Mutating a nanobody against ribosome-binding factor A

Target, ribosome-binding factor A from Gammaproteobacteria: MNKIEDLLHKEIANIFVTRIDNQDIKNNVTITDIKVSKDIRSAIVYFTTLQNNYKKIELSINALKSTIKFYLSKNVHLKRIPDLKFIHDDTVLKGQRINKLLDSLK

Starting nanobody: QVQLVESGGGLVRPGGSLRLSCAASGSISSMILLGWYRQAPGKQRELVARIGRYGNSNYADSVKGRFTISRDNAKNAVYLQMNSLKPEDTAVYYCNARAGPGGGEQYWGQGTQVTVSS

The site spans a helical face of the target (D6 to V17), a loop and strand (N27 to D33), a second strand and loop (Y46 to Q51), and the stretch from D89 to G95. Numbering is sequential along each chain, with no antibody scheme. Every structure is computed, and each verdict on binding comes from those modelled interfaces rather than from experiment.

Each design mutates the baseline, the best nanobody so far. The first baseline is the starting sequence, which has no reliable placement on the target.

Design 1. What does P101R do in the nanobody's CDR3? Prediction: essentially no change. Arginine replaces a rigid ring with a long, positive side chain, but neither version docks convincingly, so there are no contacts to compare.

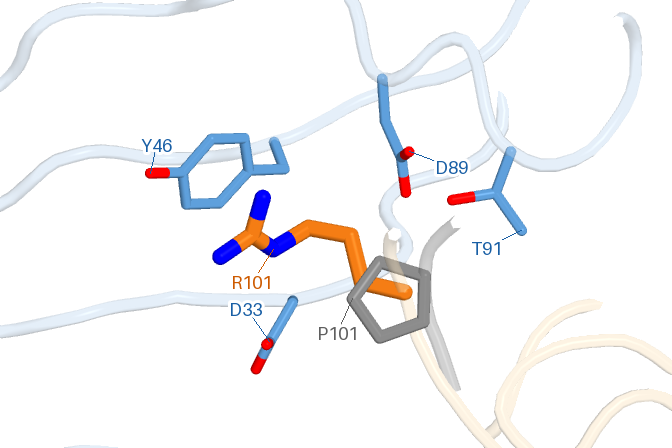
P101R near target D33, Y46 and D89, with the old binder laid onto the new pose; old side chains are gray, new ones orange and target residues blue. Throughout, dashed lines are the polar contacts of just the one model drawn; some don't hold up in repeat predictions, and the text doesn't count them.

Design 2. How does S57A in CDR2 fare? Prediction: about level with the baseline. Removing the hydroxyl leaves the placement just as uncertain, and the starting sequence stays.

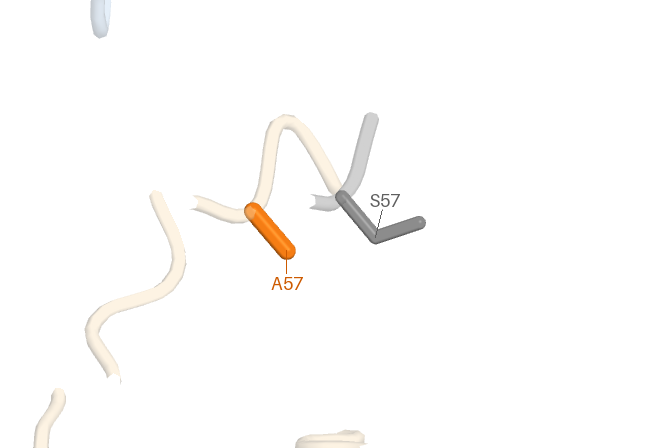
S57A, with no target residue close enough to draw.

Design 3. What about N58S, next door in CDR2? Prediction: a gain. The nanobody now settles on the target, with S58 lying against target N28 and V29 and hydrogen-bonding to T30. Serine is shorter than asparagine, which probably lets CDR2 come close while still offering a polar group. N58S enters the baseline.

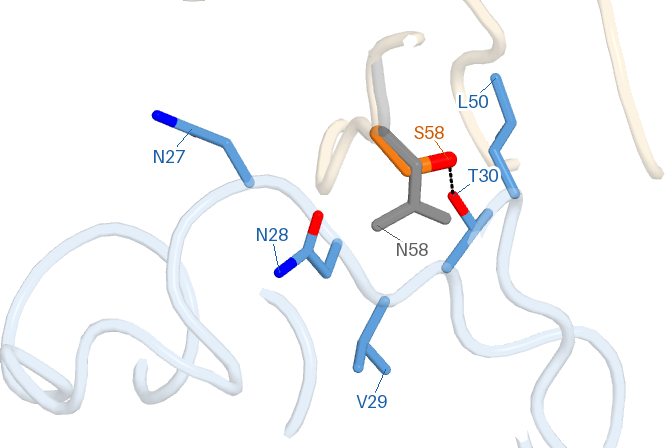
N58S near target N28, V29 and T30, with the old binder laid onto the new pose.

Design 4. What happens with S58L? Prediction: a large loss. No dependable pose remains. Leucine cannot replace serine's side-chain hydrogen bond to target T30, and it is probably too bulky beside N28 and V29.

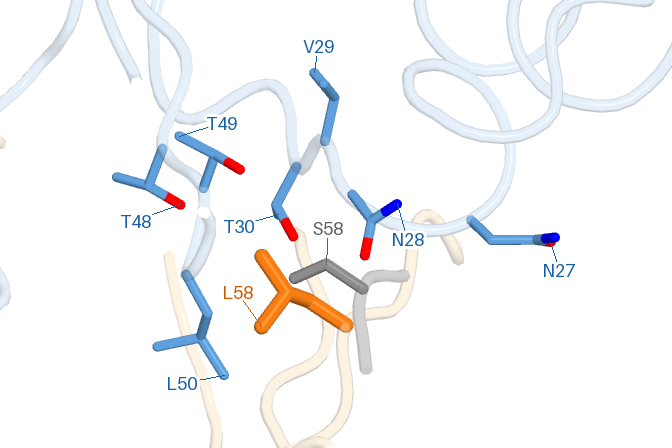
S58L beside target N28, V29 and T30.

Design 5. How do Y54I and S57N in CDR2 combine with G103V in CDR3? Prediction: the loss is large, and the pose becomes uncertain. Nanobody Y54 had rested on target H9 and K10, while S57 brushed N27 through T30 and G103 brushed T91 and V92. Losing the aromatic ring or enlarging either small residue could be responsible.

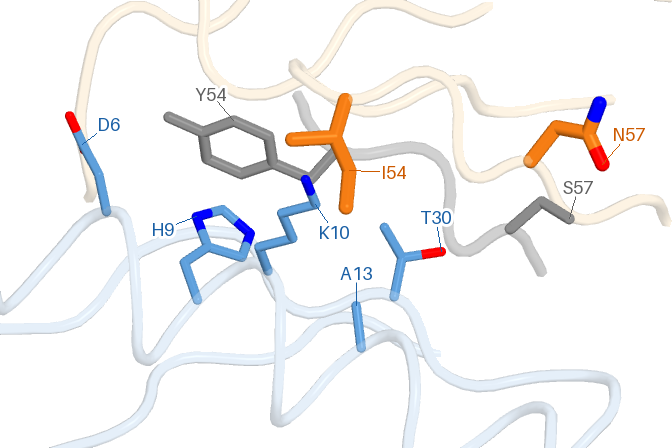
Y54I and S57N with target H9, K10, A13 and T30.

Design 6. Does S57T alter binding? Prediction: a loss. Nanobody S57 only grazes target N27 through T30, yet with threonine the docking is no longer reliable. The branched side chain may disturb the shape of CDR2, though such light contacts cannot establish that.

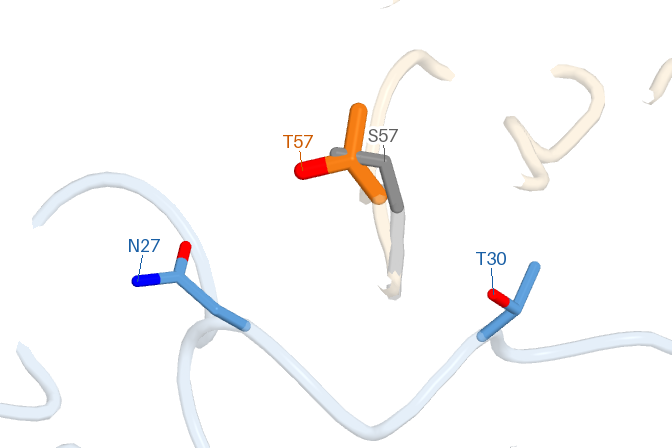
S57T near target N27 and T30.

Design 7. What follows from R98S in CDR3? Prediction: it brings a loss. The arginine lay against target V92 and Q96, whereas serine makes no lasting contact, presumably for lack of reach. Nanobody R50 also loses its hydrogen bond to target T48. New packing, of nanobody I32 on target T32 and S58 on target L50, does not compensate.

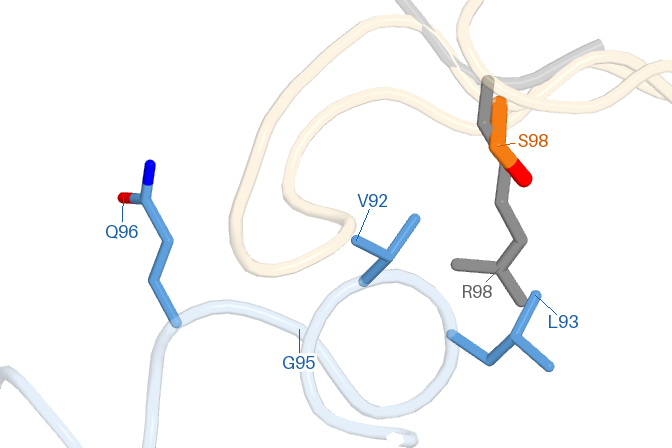
R98S near target V92 and Q96.

Design 8. What is the effect of L33H in CDR1? Prediction: a large loss, with no trustworthy pose. Leucine had nestled against target T30, T32 and V92. Their methyl groups plausibly suit an aliphatic partner better than a flat, polar ring.

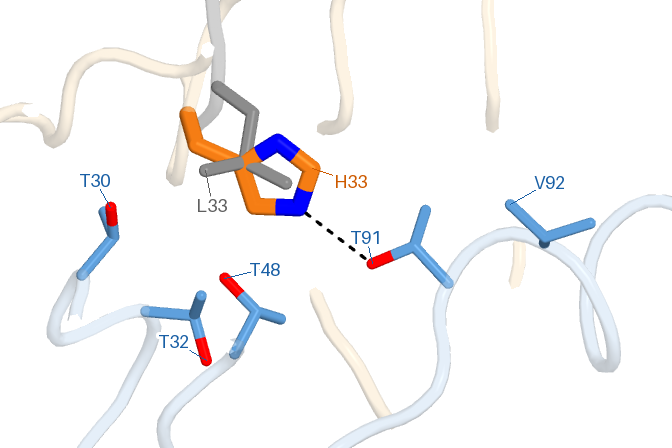
L33H among target T30, T32 and V92.

Design 9. How does S58E compare with the baseline? Prediction: another large loss. The placement turns uncertain, and serine's contacts with target N28, V29 and T30 have no clear replacement. Glutamate can hydrogen-bond but, like asparagine and leucine, is larger than serine, suggesting that space is limiting.

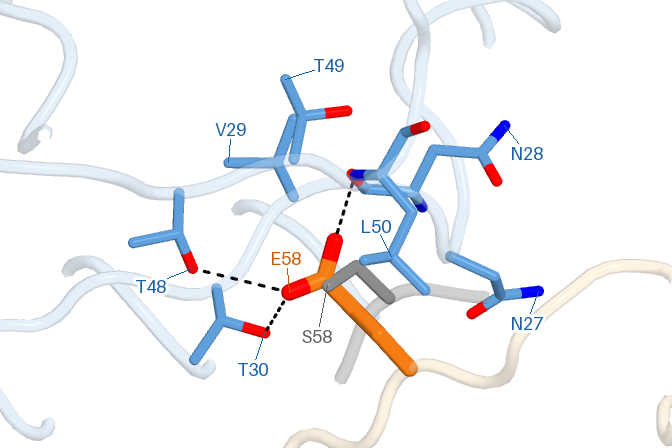
S58E beside target N28, V29 and T30.

Design 10. What does N56S do in CDR2? Prediction: this is a gain. Asparagine touched target A13 and T30 and hydrogen-bonded to the backbone of V29 and I31. Serine keeps the A13 contact and I31 bond, gives up the V29 bond, and bonds to T30 through its own backbone. Although nanobody R50 loses its bond to target T48, the shorter side chain seems to seat CDR2 better along the strand. N56S joins N58S in the baseline.

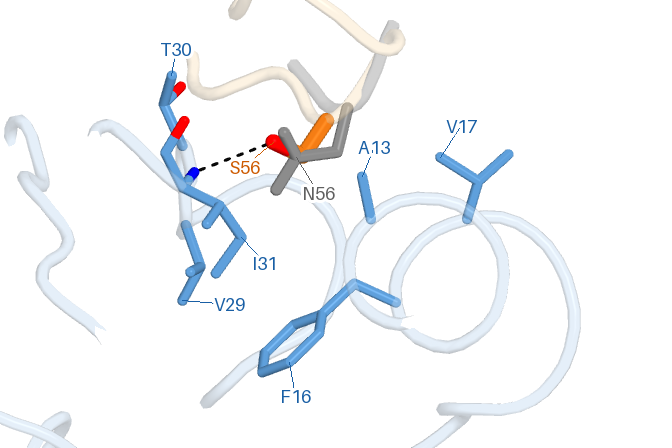
N56S with target A13, V29, T30 and I31.

Design 11. Where does P101F in CDR3 lead? Prediction: to a loss. Proline skimmed target V92, while phenylalanine presses against target D33 and D89. A nonpolar ring is probably a poor partner for two carboxylates, and nanobody S56 also loses its backbone bond to target T30.

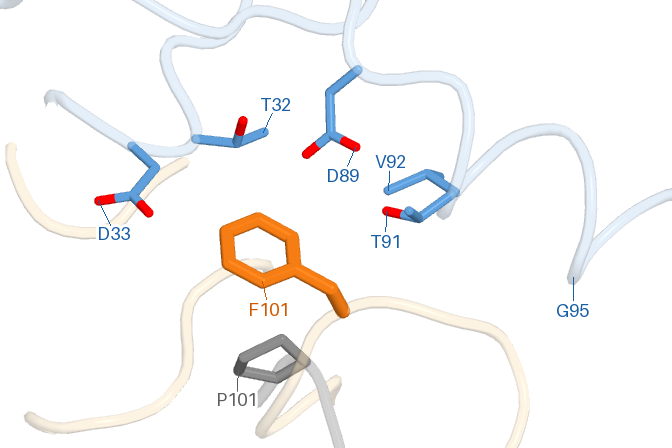
P101F near target D33, D89 and V92.

Design 12. What comes of I32V in CDR1? Prediction: a large loss. Both side chains make only glancing contact with target T32, so local contacts do not explain it. The backbone bond from nanobody S56 to target T30 disappears, perhaps reflecting a wider shift.

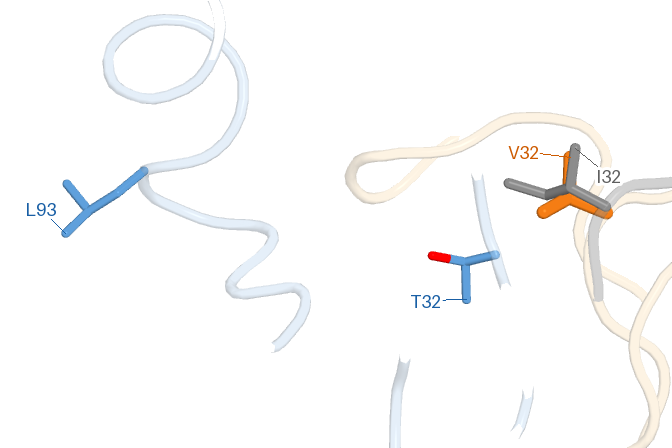
I32V near target T32 and L93.

Design 13. How does Y59A in CDR2 turn out? Prediction: the result is a large loss. Alanine keeps the backbone-to-backbone hydrogen bond with target N27 but loses the ring's packing there. Nanobody S58 picks up contact with target L50, while S56 loses its backbone bond to T30. The ring likely helps hold CDR2 in position.

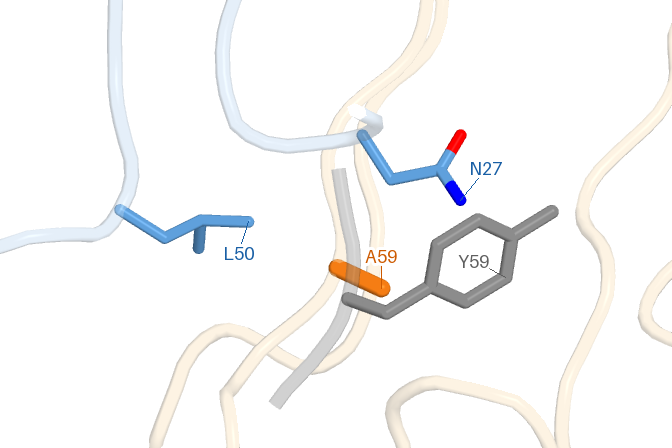
Y59A near target N27 and L50.

Design 14. What if S57T and S58N in CDR2 accompany P101G in CDR3? Prediction: a large loss, without a credible pose. In the baseline, nanobody S57 pairs backbones with target V29, S58 bonds to T30 through both backbone and side chain, and P101 skims V92. Both CDR2 replacements were unfavorable earlier, but the three effects cannot be separated here.

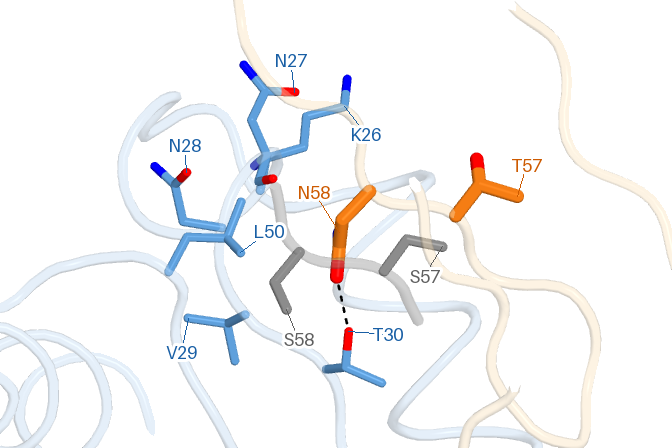
S58N and S57T along target N27 to T30.

Design 15. What do I32W in CDR1, S57A in CDR2 and P101R in CDR3 do together? Prediction: a large gain. Where isoleucine grazed target T32, tryptophan packs against T32 and V92 and hydrogen-bonds to the T32 backbone. Arginine exchanges proline's slight V92 contact for packing on target D33 and Y46 and salt bridges to D33 and D89. A57 only brushes target N27 through T30, without serine's backbone bond to V29.

Filling space and pairing charges are plausible explanations, but no single mutation can take the credit. P101R and S57A were each neutral in the undocked starting sequence, so they may depend on context or simply be passengers. All three enter the baseline.

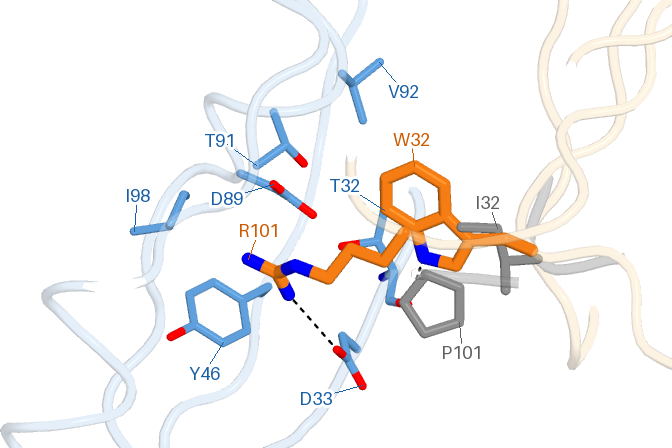
P101R and I32W with target T32, D33, Y46, D89 and V92.

Design 16. What does Y59W change in CDR2? Prediction: a loss results. Tryptophan keeps both the packing and the backbone bond with target N27, so the contacts give no clear reason. Tyrosine is favored over both a smaller and a larger replacement.

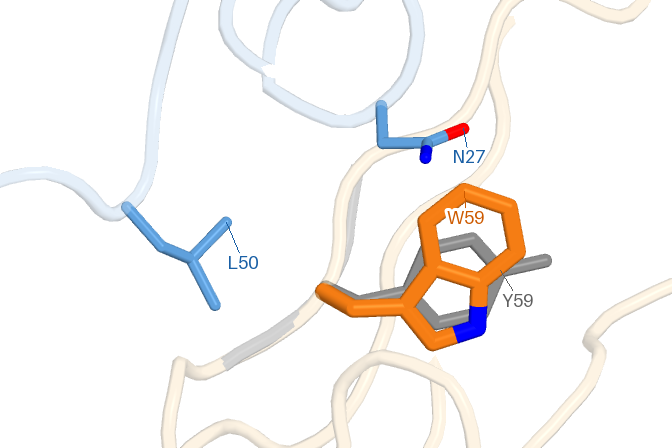
Y59W near target N27 and L50.

Design 17. How does CDR2 respond to R50W, A57Y and S58L? Prediction: with a large loss and no reliable docking. Nanobody R50 had lightly touched target T30, T48, L50 and V92, while A57 and S58 lay along N27 through T30. Three bulky replacements probably crowd this surface. S58L was damaging alone, so little can be concluded about the other two.

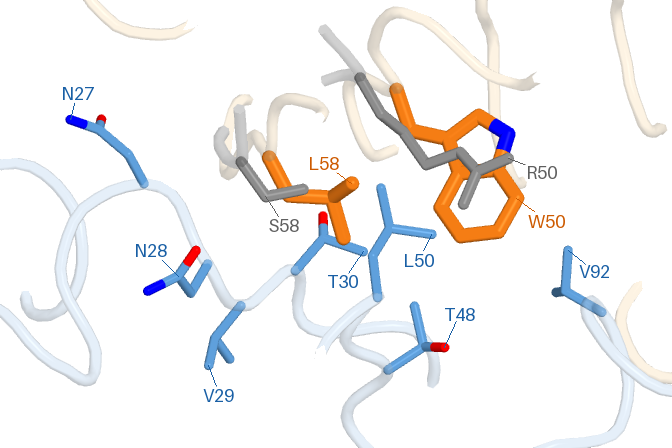
S58L and R50W near target N28, V29, T30, T48 and L50.

Design 18. What happens when R50T and G52S in CDR2 join R98W in CDR3? Prediction: a large loss. Nanobody T50 packs against target T30, replacing arginine's scattered light contacts. S52 grazes target H9 as well as glycine's neighbors T30 and I31, and W98 trades a faint V92 contact for packing on T91 and G95.

Nanobody W32, Q44 and L47 gain contacts with target D89, K100 and Q96 respectively, but S56 loses its backbone bond to T30. The nanobody may have shifted, with the added contacts failing to make up for poorer CDR2 seating.

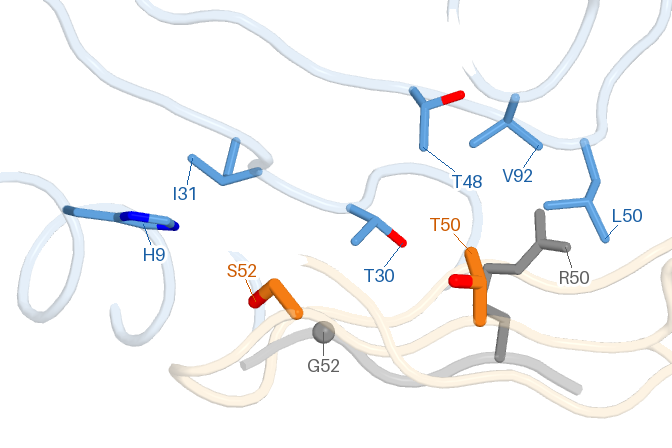
R50T and G52S near target H9, T30, I31 and T48.

Design 19. What about G52D in CDR2 with R101W and G103D in CDR3? Prediction: the pose becomes uncertain, and the loss is large. Nanobody G52 had skimmed target T30 and I31, while G103 had no steady partner. Tryptophan cannot form arginine's salt bridges to target D33 and D89, and the new aspartates may add crowding or repulsion. Their separate effects are unknown.

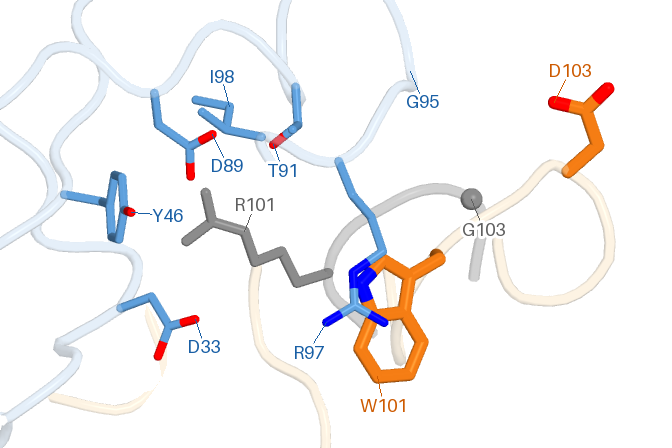
R101W and G103D near target D33, Y46 and D89, with the variant laid onto the earlier design's pose.

The best overall is design 15, carrying I32W, N56S, S57A, N58S and P101R. It has a confidently modelled interface and a large predicted gain over the start.

Final nanobody: QVQLVESGGGLVRPGGSLRLSCAASGSISSMWLLGWYRQAPGKQRELVARIGRYGSASYADSVKGRFTISRDNAKNAVYLQMNSLKPEDTAVYYCNARAGRGGGEQYWGQGTQVTVSS

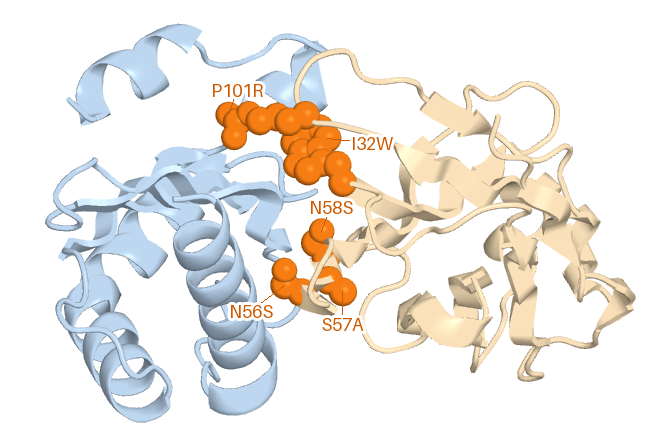
The final complex, with the target pale blue, the binder pale orange and side chains that differ from the start as orange spheres.

What does this target want from a binder? The predictions favor a CDR2 lying close along target N27 to I31, with small, polar serines at nanobody positions 56 and 58 and serine or alanine at 57. Tyrosines flank this stretch, Y54 against target H9 and K10 and Y59 against N27. In the framework, L47 packs on target L50, while D61 and K64 hydrogen-bond to target Q51 and N28, though none of the three was varied.

Near target T32 and V92, the predictions favor aliphatic L33 in the nanobody, and the best combination adds tryptophan at 32 and a positive arginine at 101 facing target D33 and D89. They disfavor larger side chains at nanobody position 58, threonine at 57, histidine at 33, phenylalanine at 101, and trimming positions 32, 59 or 98. Extra contacts are a poor guide, especially when the backbone bond from nanobody S56 to target T30 is lost.